Client: What surface of the target does this binder cover?

Consultant: The target is a PH domain-containing protein from Chitinophaga. The binder, a 70-residue minibinder, covers a basic stretch near its N-terminus, a neighbouring helix with exposed hydrophobic side chains, and a strand and loop bearing aromatic rings. The structures are models, and every verdict on binding is a prediction drawn from them, not a measurement.

Client: Here is the target sequence: MRKEKKPHVILKIFNRNGGEGEFTKIITEENQSSYTAQLKGLPEEEKGLIIYKKDENNWFLITKSRVRFASEGIGYELFLEDVDSVGYCRESFEAYSTKFRLSDKNGHDYIVHFDKKDDFITMTQTIYFWNQR

The starting binder, our initial reference, is: QEEEEDEEEEEYERMRKAWNIIQTVLFNIKSFGKEELRRMYRKLEEYYRGMNRDLQEIIEEVRKHLRKRI

The two are predicted to dock like this:
Amino acid sequence: MRKEKKPHVILKIFNRNGGEGEFTKIITEENQSSYTAQLKGLPEEEKGLIIYKKDENNWFLITKSRVRFASEGIGYELFLEDVDSVGYCRESFEAYSTKFRLSDKNGHDYIVHFDKKDDFITMTQTIYFWNQR
Amino acid sequence: QEEEEDEEEEEYERMRKAWNIIQTVLFNIKSFGKEELRRMYRKLEEYYRGMNRDLQEIIEEVRKHLRKRI
């Protein structure tokens, strides 16, 4: 069974890597209404922490227990327990490098885009820490 | 609890130098000259042993791409 990182440490790592960007925000009481669809159905004790949201078809939400995301309008949800690895795509080295990969324990890969260099850096480092064994 | 929390953060922070090199490579691999690419390759080799297995896997992937261009 995997140990969840503490929310405030996740936020600390996020901030150390540059923090909020054009599309990437820490979720607060004040801004959570902008992310109602992304936060829908989360239990009360599992708050949204960090969200990248370019538009309704391209977003990525981090909580202590799971990630939810949409890529090109297709929605996904991965619990921390089910994530096998994260990393960069082969395409990141051959084309513009804002693609990131999550792999689940059943061998499925999920490709996400984080437009803008700053958003890519903060999101990928935060996801790596969130998943760190 | 606080001690465990510090250990996780310290583990991540030990890896920050390798992450900085990886990110530099990702954003500059097409514009760097061969001397700079060789320098990045050697830095990643230097850091490799001190990293956890997840990051070692990423470093190897990055080093494979660097080898193609060196």

What happens with binder Glu13 to Gln and His65 to Leu?

Consultant: Computed binding goes down sharply. In the reference, Glu13 on the first helix forms a salt bridge with target Arg16, while His65 on the third helix rests against target Arg90 and Phe93. The variant has no reliable placement, and either loss could be responsible.

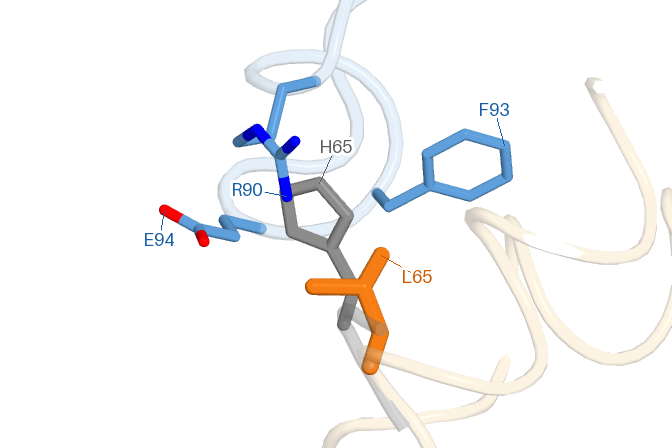
Binder His65 to Leu near target Arg90, Phe93 and Glu94, with the old side chain gray, the new one orange and target residues blue. Only one of the repeated predictions is pictured each time, with dashes for its possible hydrogen bonds; the discussion ignores those that don't recur across predictions.

Client: And Leu26 to Gly with His65 to Ile?

Consultant: This variant underperforms badly in silico, with no convincing bound arrangement. Binder Leu26, on the first helix, sits among target Tyr88, Ser92 and Phe93. Glycine removes that hydrophobic cover and may loosen the helix, though the other swap could also contribute.

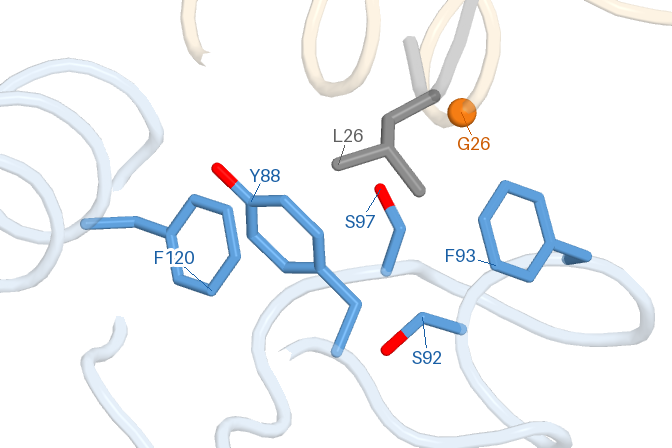
Leu26 to Gly, overlaid on the reference pose, near target Tyr88, Ser92 and Phe93.

Client: How about Phe27 to Met and Lys68 to Gln?

Consultant: Computed binding goes far down. Binder Phe27 lies against target Lys117, Phe120 and Ile121, where a flexible methionine may fit less well. Replacing Lys68 on the third helix should ease repulsion from target Arg90, but the variant's position is too uncertain to show any such benefit.

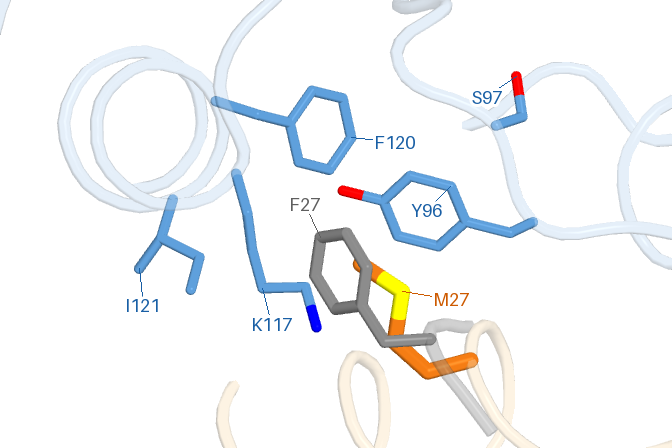
Phe27 to Met beside target Lys117, Phe120 and Ile121.

Client: What if Lys68 to Gln comes with Arg69 to Trp?

Consultant: That also underperforms heavily in silico, without a dependable pose. Binder Arg69 only grazes target Phe93, so the old contacts do not explain the drop. Lys68 to Gln is shared with the previous variant, but neither isolates it.

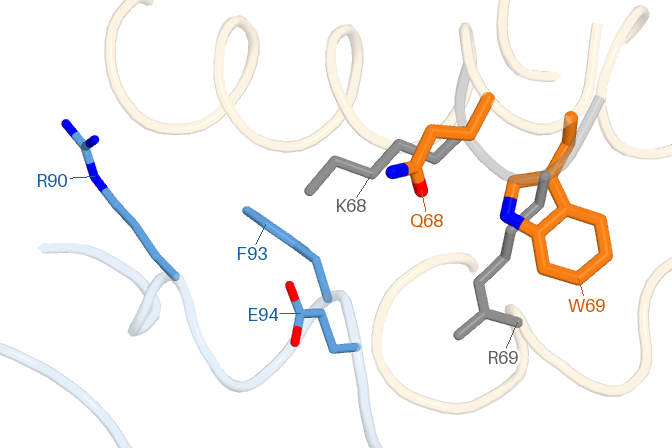
Lys68 to Gln and Arg69 to Trp near target Arg90, Phe93 and Glu94.

Client: What does Glu4 to Phe do in the binder's opening loop?

Consultant: It outperforms the start in silico and becomes the reference. Glu4's salt bridge to target Lys3 disappears, and the phenylalanine merely brushes target Arg16. However, binder Glu2, Asp6 and Glu8 gain salt bridges to target Arg16, Lys6 and Lys3, respectively. The benefit may come from this acidic segment settling differently against the basic surface.

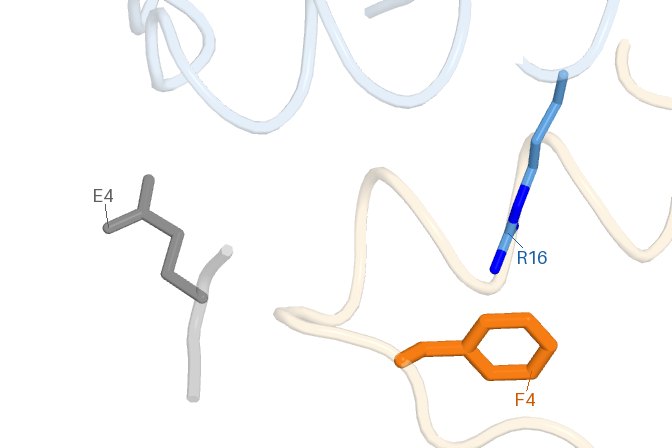
Glu4 to Phe near target Arg16, with the old binder overlaid on the new pose.

Client: What about binder Arg16 to Met with Trp19 to Phe?

Consultant: Computed binding goes down steeply. On the first helix, binder Arg16 leans on the target's own Arg16 and hydrogen-bonds to its backbone, whereas methionine hardly touches it. Phe19 keeps tryptophan's partners, target Tyr88, Gln125 and Tyr128, with a smaller ring. The lost hydrogen bond is one plausible cause.

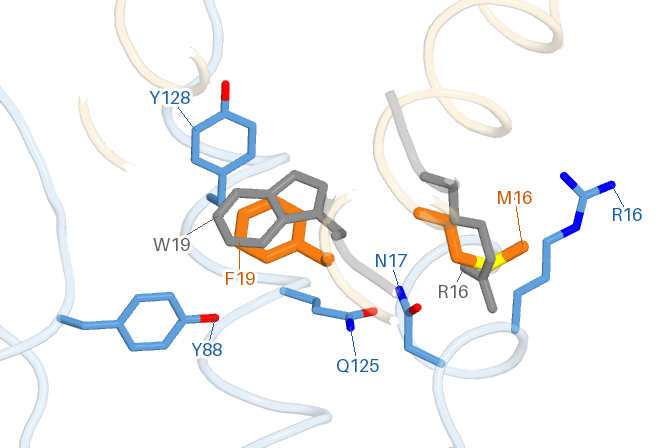
Arg16 to Met and Trp19 to Phe among target Arg16, Tyr88, Gln125 and Tyr128.

Client: And Tyr12 to Gln alone?

Consultant: The variant greatly underperforms in silico and cannot be placed with confidence. Binder Tyr12 nestles against target Ile13, Tyr128 and Phe129 while hydrogen-bonding to Asn17 and Gln125. Glutamine can form hydrogen bonds, but probably lacks the reach and flat surface to do both jobs.

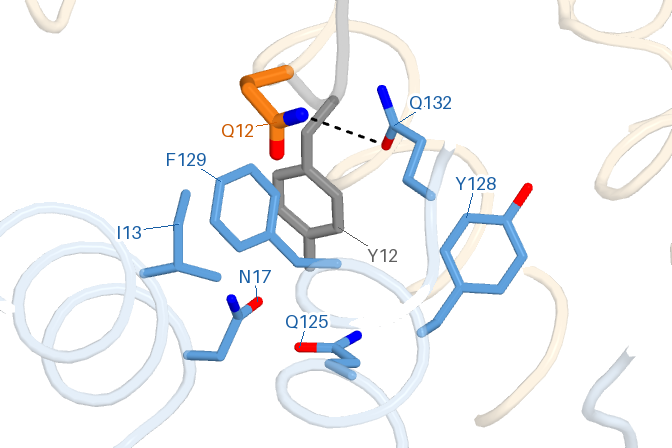
Tyr12 to Gln amid target Ile13, Asn17, Gln125, Tyr128 and Phe129.

Client: How does binder Arg16 to Thr fare?

Consultant: Computed binding goes down a long way. Threonine only skims target Arg16 and Asn17, losing the backbone hydrogen bond, and binder Glu2 and Glu5 lose their links to target Arg16 and His8. This single swap suggests that the position needs a long hydrogen-bond donor.

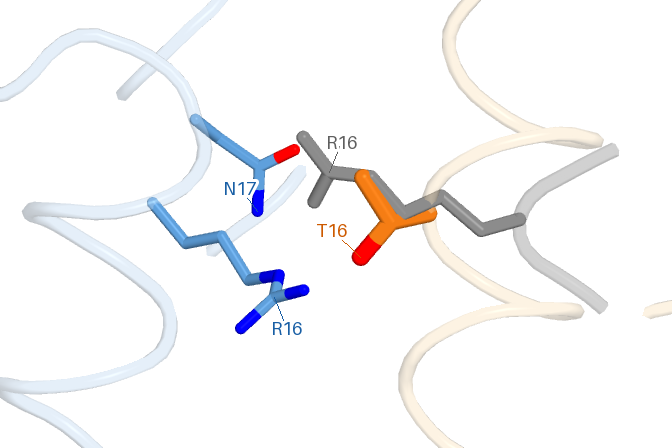
Binder Arg16 to Thr facing target Arg16 and Asn17.

Client: What about Glu8 to Arg with Ile22 to Leu, both on the first helix?

Consultant: The pair underperforms severely in silico, leaving no trustworthy pose. Binder Glu8 pairs with target Lys3 and lies against Lys5, so reversing its charge probably brings repulsion. Reshaping Ile22, which touches target Tyr88, may add to the cost.

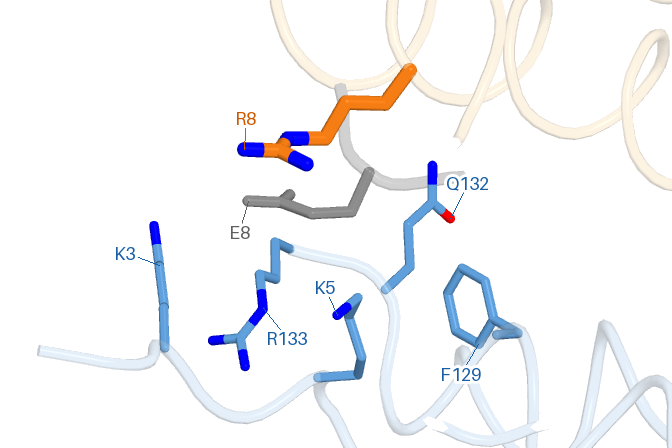
Glu8 to Arg near target Lys3, Lys5, Phe129 and Gln132.

Client: And Trp19 to Phe with Phe27 to Tyr?

Consultant: Computed binding goes down markedly, and the binder's placement becomes uncertain. One swap shrinks the ring facing target Tyr88, Gln125 and Tyr128. The other adds a hydroxyl near target Phe120 and Ile121, where burying it could be costly. Their effects cannot be separated.

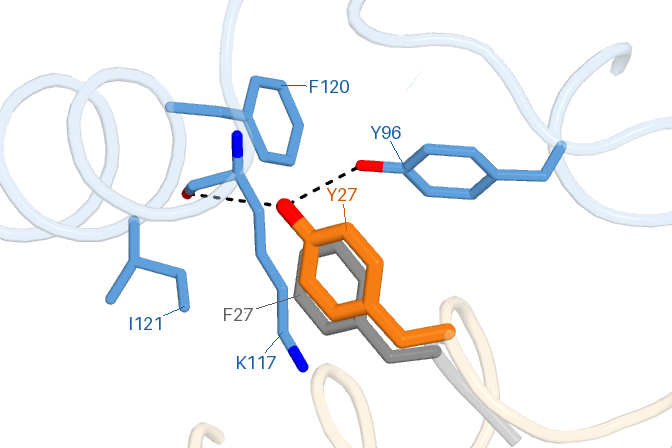
Phe27 to Tyr beside target Tyr96, Lys117, Phe120 and Ile121.

Client: On the third helix, what comes of Ile58 to Asp and Glu61 to Leu?

Consultant: Computed binding goes up, and both swaps join the reference. Ile58 simply rests on target Tyr88, while aspartate keeps that contact and hydrogen-bonds to the Tyr88 backbone and to target Tyr128. Glu61 scarcely reaches target Phe93, whereas leucine settles against target Tyr88 and Arg90. Polar anchoring and hydrophobic cover may both help.

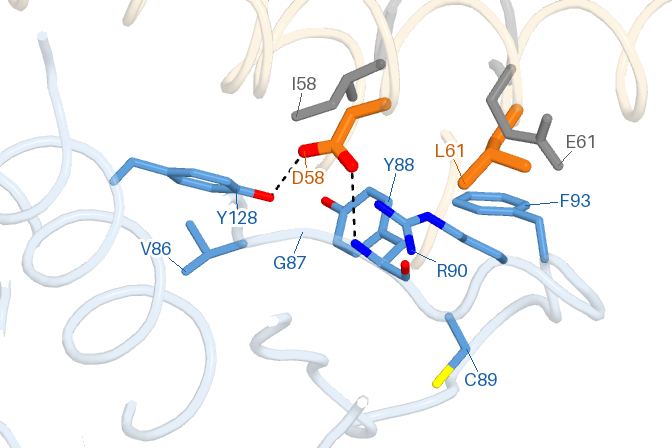
Ile58 to Asp and Glu61 to Leu by target Tyr88, Arg90, Phe93 and Tyr128.

Client: What about binder Arg16 to Ser with Arg53 to Ser?

Consultant: In silico, it underperforms by a wide margin, with no credible docking. In the reference, binder Arg16 hydrogen-bonds to target Asn17 and the Arg16 backbone, while Arg53 on the third helix forms a salt bridge with target Asp84. Serine is uncharged and probably too short for either role.

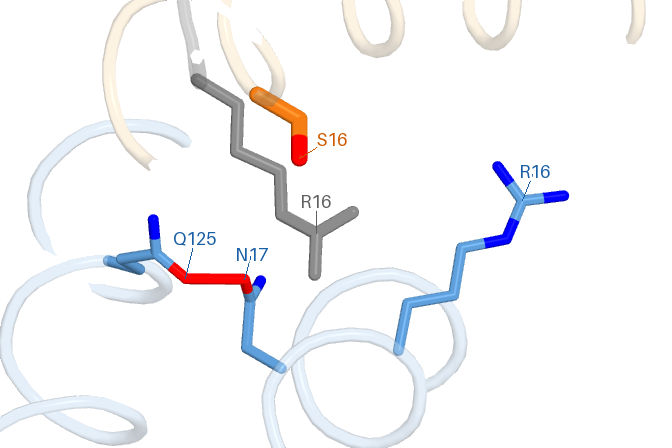
Binder Arg16 to Ser near target Arg16, Asn17 and Gln125.

Client: And Glu7 to Ile, early in the first helix?

Consultant: Computed binding goes down sharply. Glu7 has no lasting target contact, and isoleucine gains one with target Phe129. Yet binder Glu8 loses its hold on target Lys5 and Gln132, and Glu9 leaves target Val9. The new contact seems to displace its neighbours.

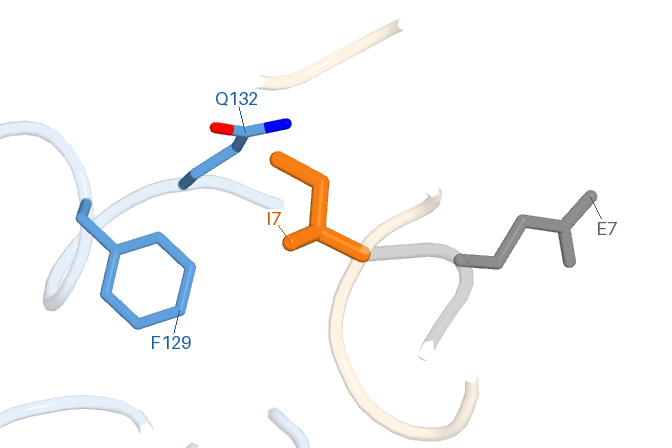
Glu7 to Ile near target Phe129 and Gln132.

Client: How do Leu26 to Trp and Glu57 to Gln compare?

Consultant: This variant outperforms the reference in silico and replaces it. Tryptophan keeps leucine's contacts with target Tyr88 and Ala95, gives up Phe93 and Phe120, lies against Tyr96, and adds hydrogen bonds to the backbone of Ala95 and Ser97. On the third helix, Gln57 trades salt bridges with target Arg90 and Arg101 for a hydrogen bond to Ser85. Either swap could supply the gain.

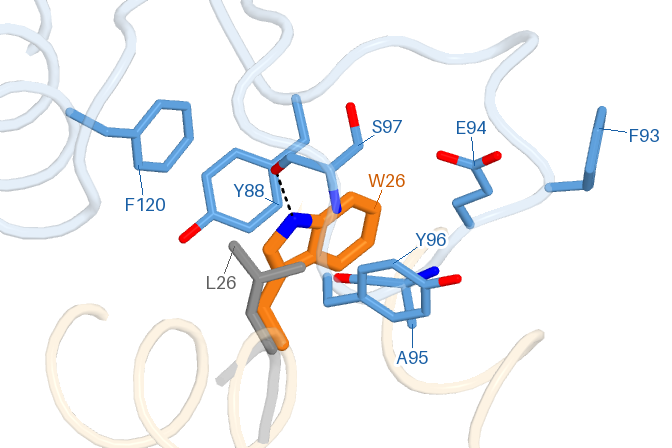
Leu26 to Trp among target Tyr88, Phe93, Ala95, Tyr96 and Ser97.

Client: What about Phe27 to Leu with Lys30 to Pro?

Consultant: Computed binding holds roughly level, so the reference stays. Leucine keeps target Phe120 and exchanges Thr98 and Lys117 for Ile121. Proline touches target Tyr96 as lysine does. Proline often disrupts helices, but no net penalty appears in this pair.

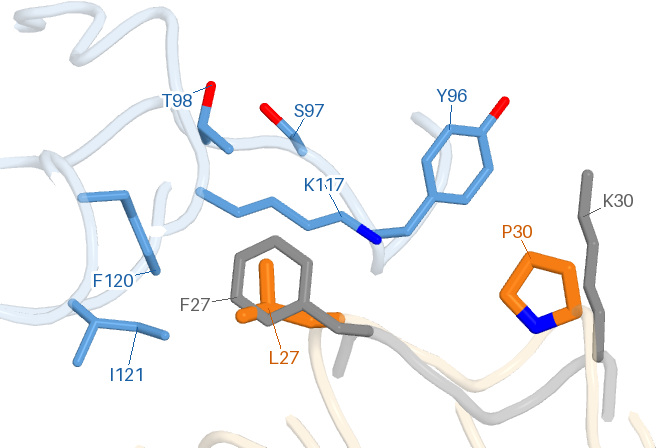
Phe27 to Leu and Lys30 to Pro near target Tyr96, Lys117, Phe120 and Ile121.

Client: And Trp26 to Ile?

Consultant: It about matches the reference in silico and is not carried forward. Isoleucine sits against target Tyr88, Ser92 and Phe93 without tryptophan's hydrogen bonds. Those bonds therefore look dispensable, and the target loop seems to accept different hydrophobic shapes.

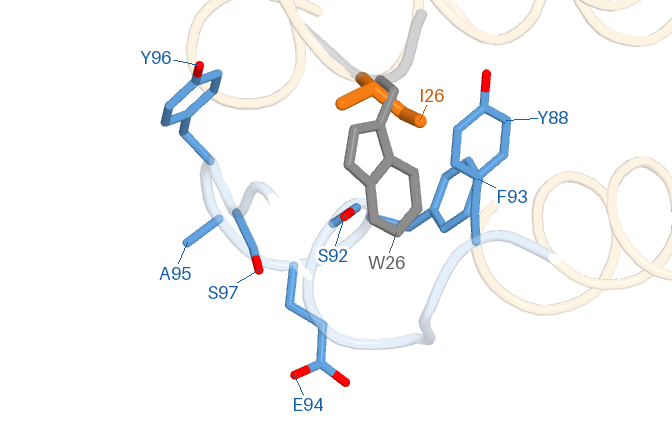
Trp26 to Ile beside target Tyr88, Ser92, Phe93 and Tyr96.

Client: Which design comes out best overall?

Consultant: The one carrying Glu4 to Phe, Leu26 to Trp, Glu57 to Gln, Ile58 to Asp and Glu61 to Leu. It far outperforms the start in silico, with a confidently modelled interface. Its sequence is: QEEFEDEEEEEYERMRKAWNIIQTVWFNIKSFGKEELRRMYRKLEEYYRGMNRDLQQDIELVRKHLRKRI

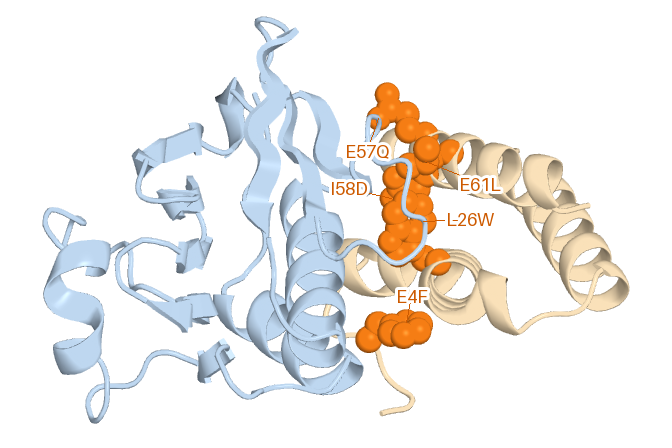
The whole final complex, with the target pale blue, the binder pale orange and side chains that differ from the start as orange spheres.

Client: So what does this target want from a binder?

Consultant: The predictions favor acidic side chains at binder positions 6, 8, 9 and 13, facing target Lys3, Lys6, Lys12 and Arg16. Single swaps support Tyr12, which combines a ring with hydrogen bonding, and binder Arg16, which reaches the target backbone. They also support Phe4, apparently through an indirect effect.

Hydrophobic side chains at binder positions 19, 22, 26 and 27 cover the patch around target Tyr88, Phe120 and Tyr128, with some freedom of shape at 26 and 27. On the third helix, the predictions favor a hydrogen-bond acceptor at 58 together with leucine at 61, while Arg53 and Gln57 supply polar contacts to the target strand.

They argue against shortening the side chains at binder positions 12 and 16, and against isoleucine at 7. Positive charge at 8, a smaller ring at 19, glycine at 26 and aliphatic replacements for His65 also look risky, though that evidence comes only from paired swaps.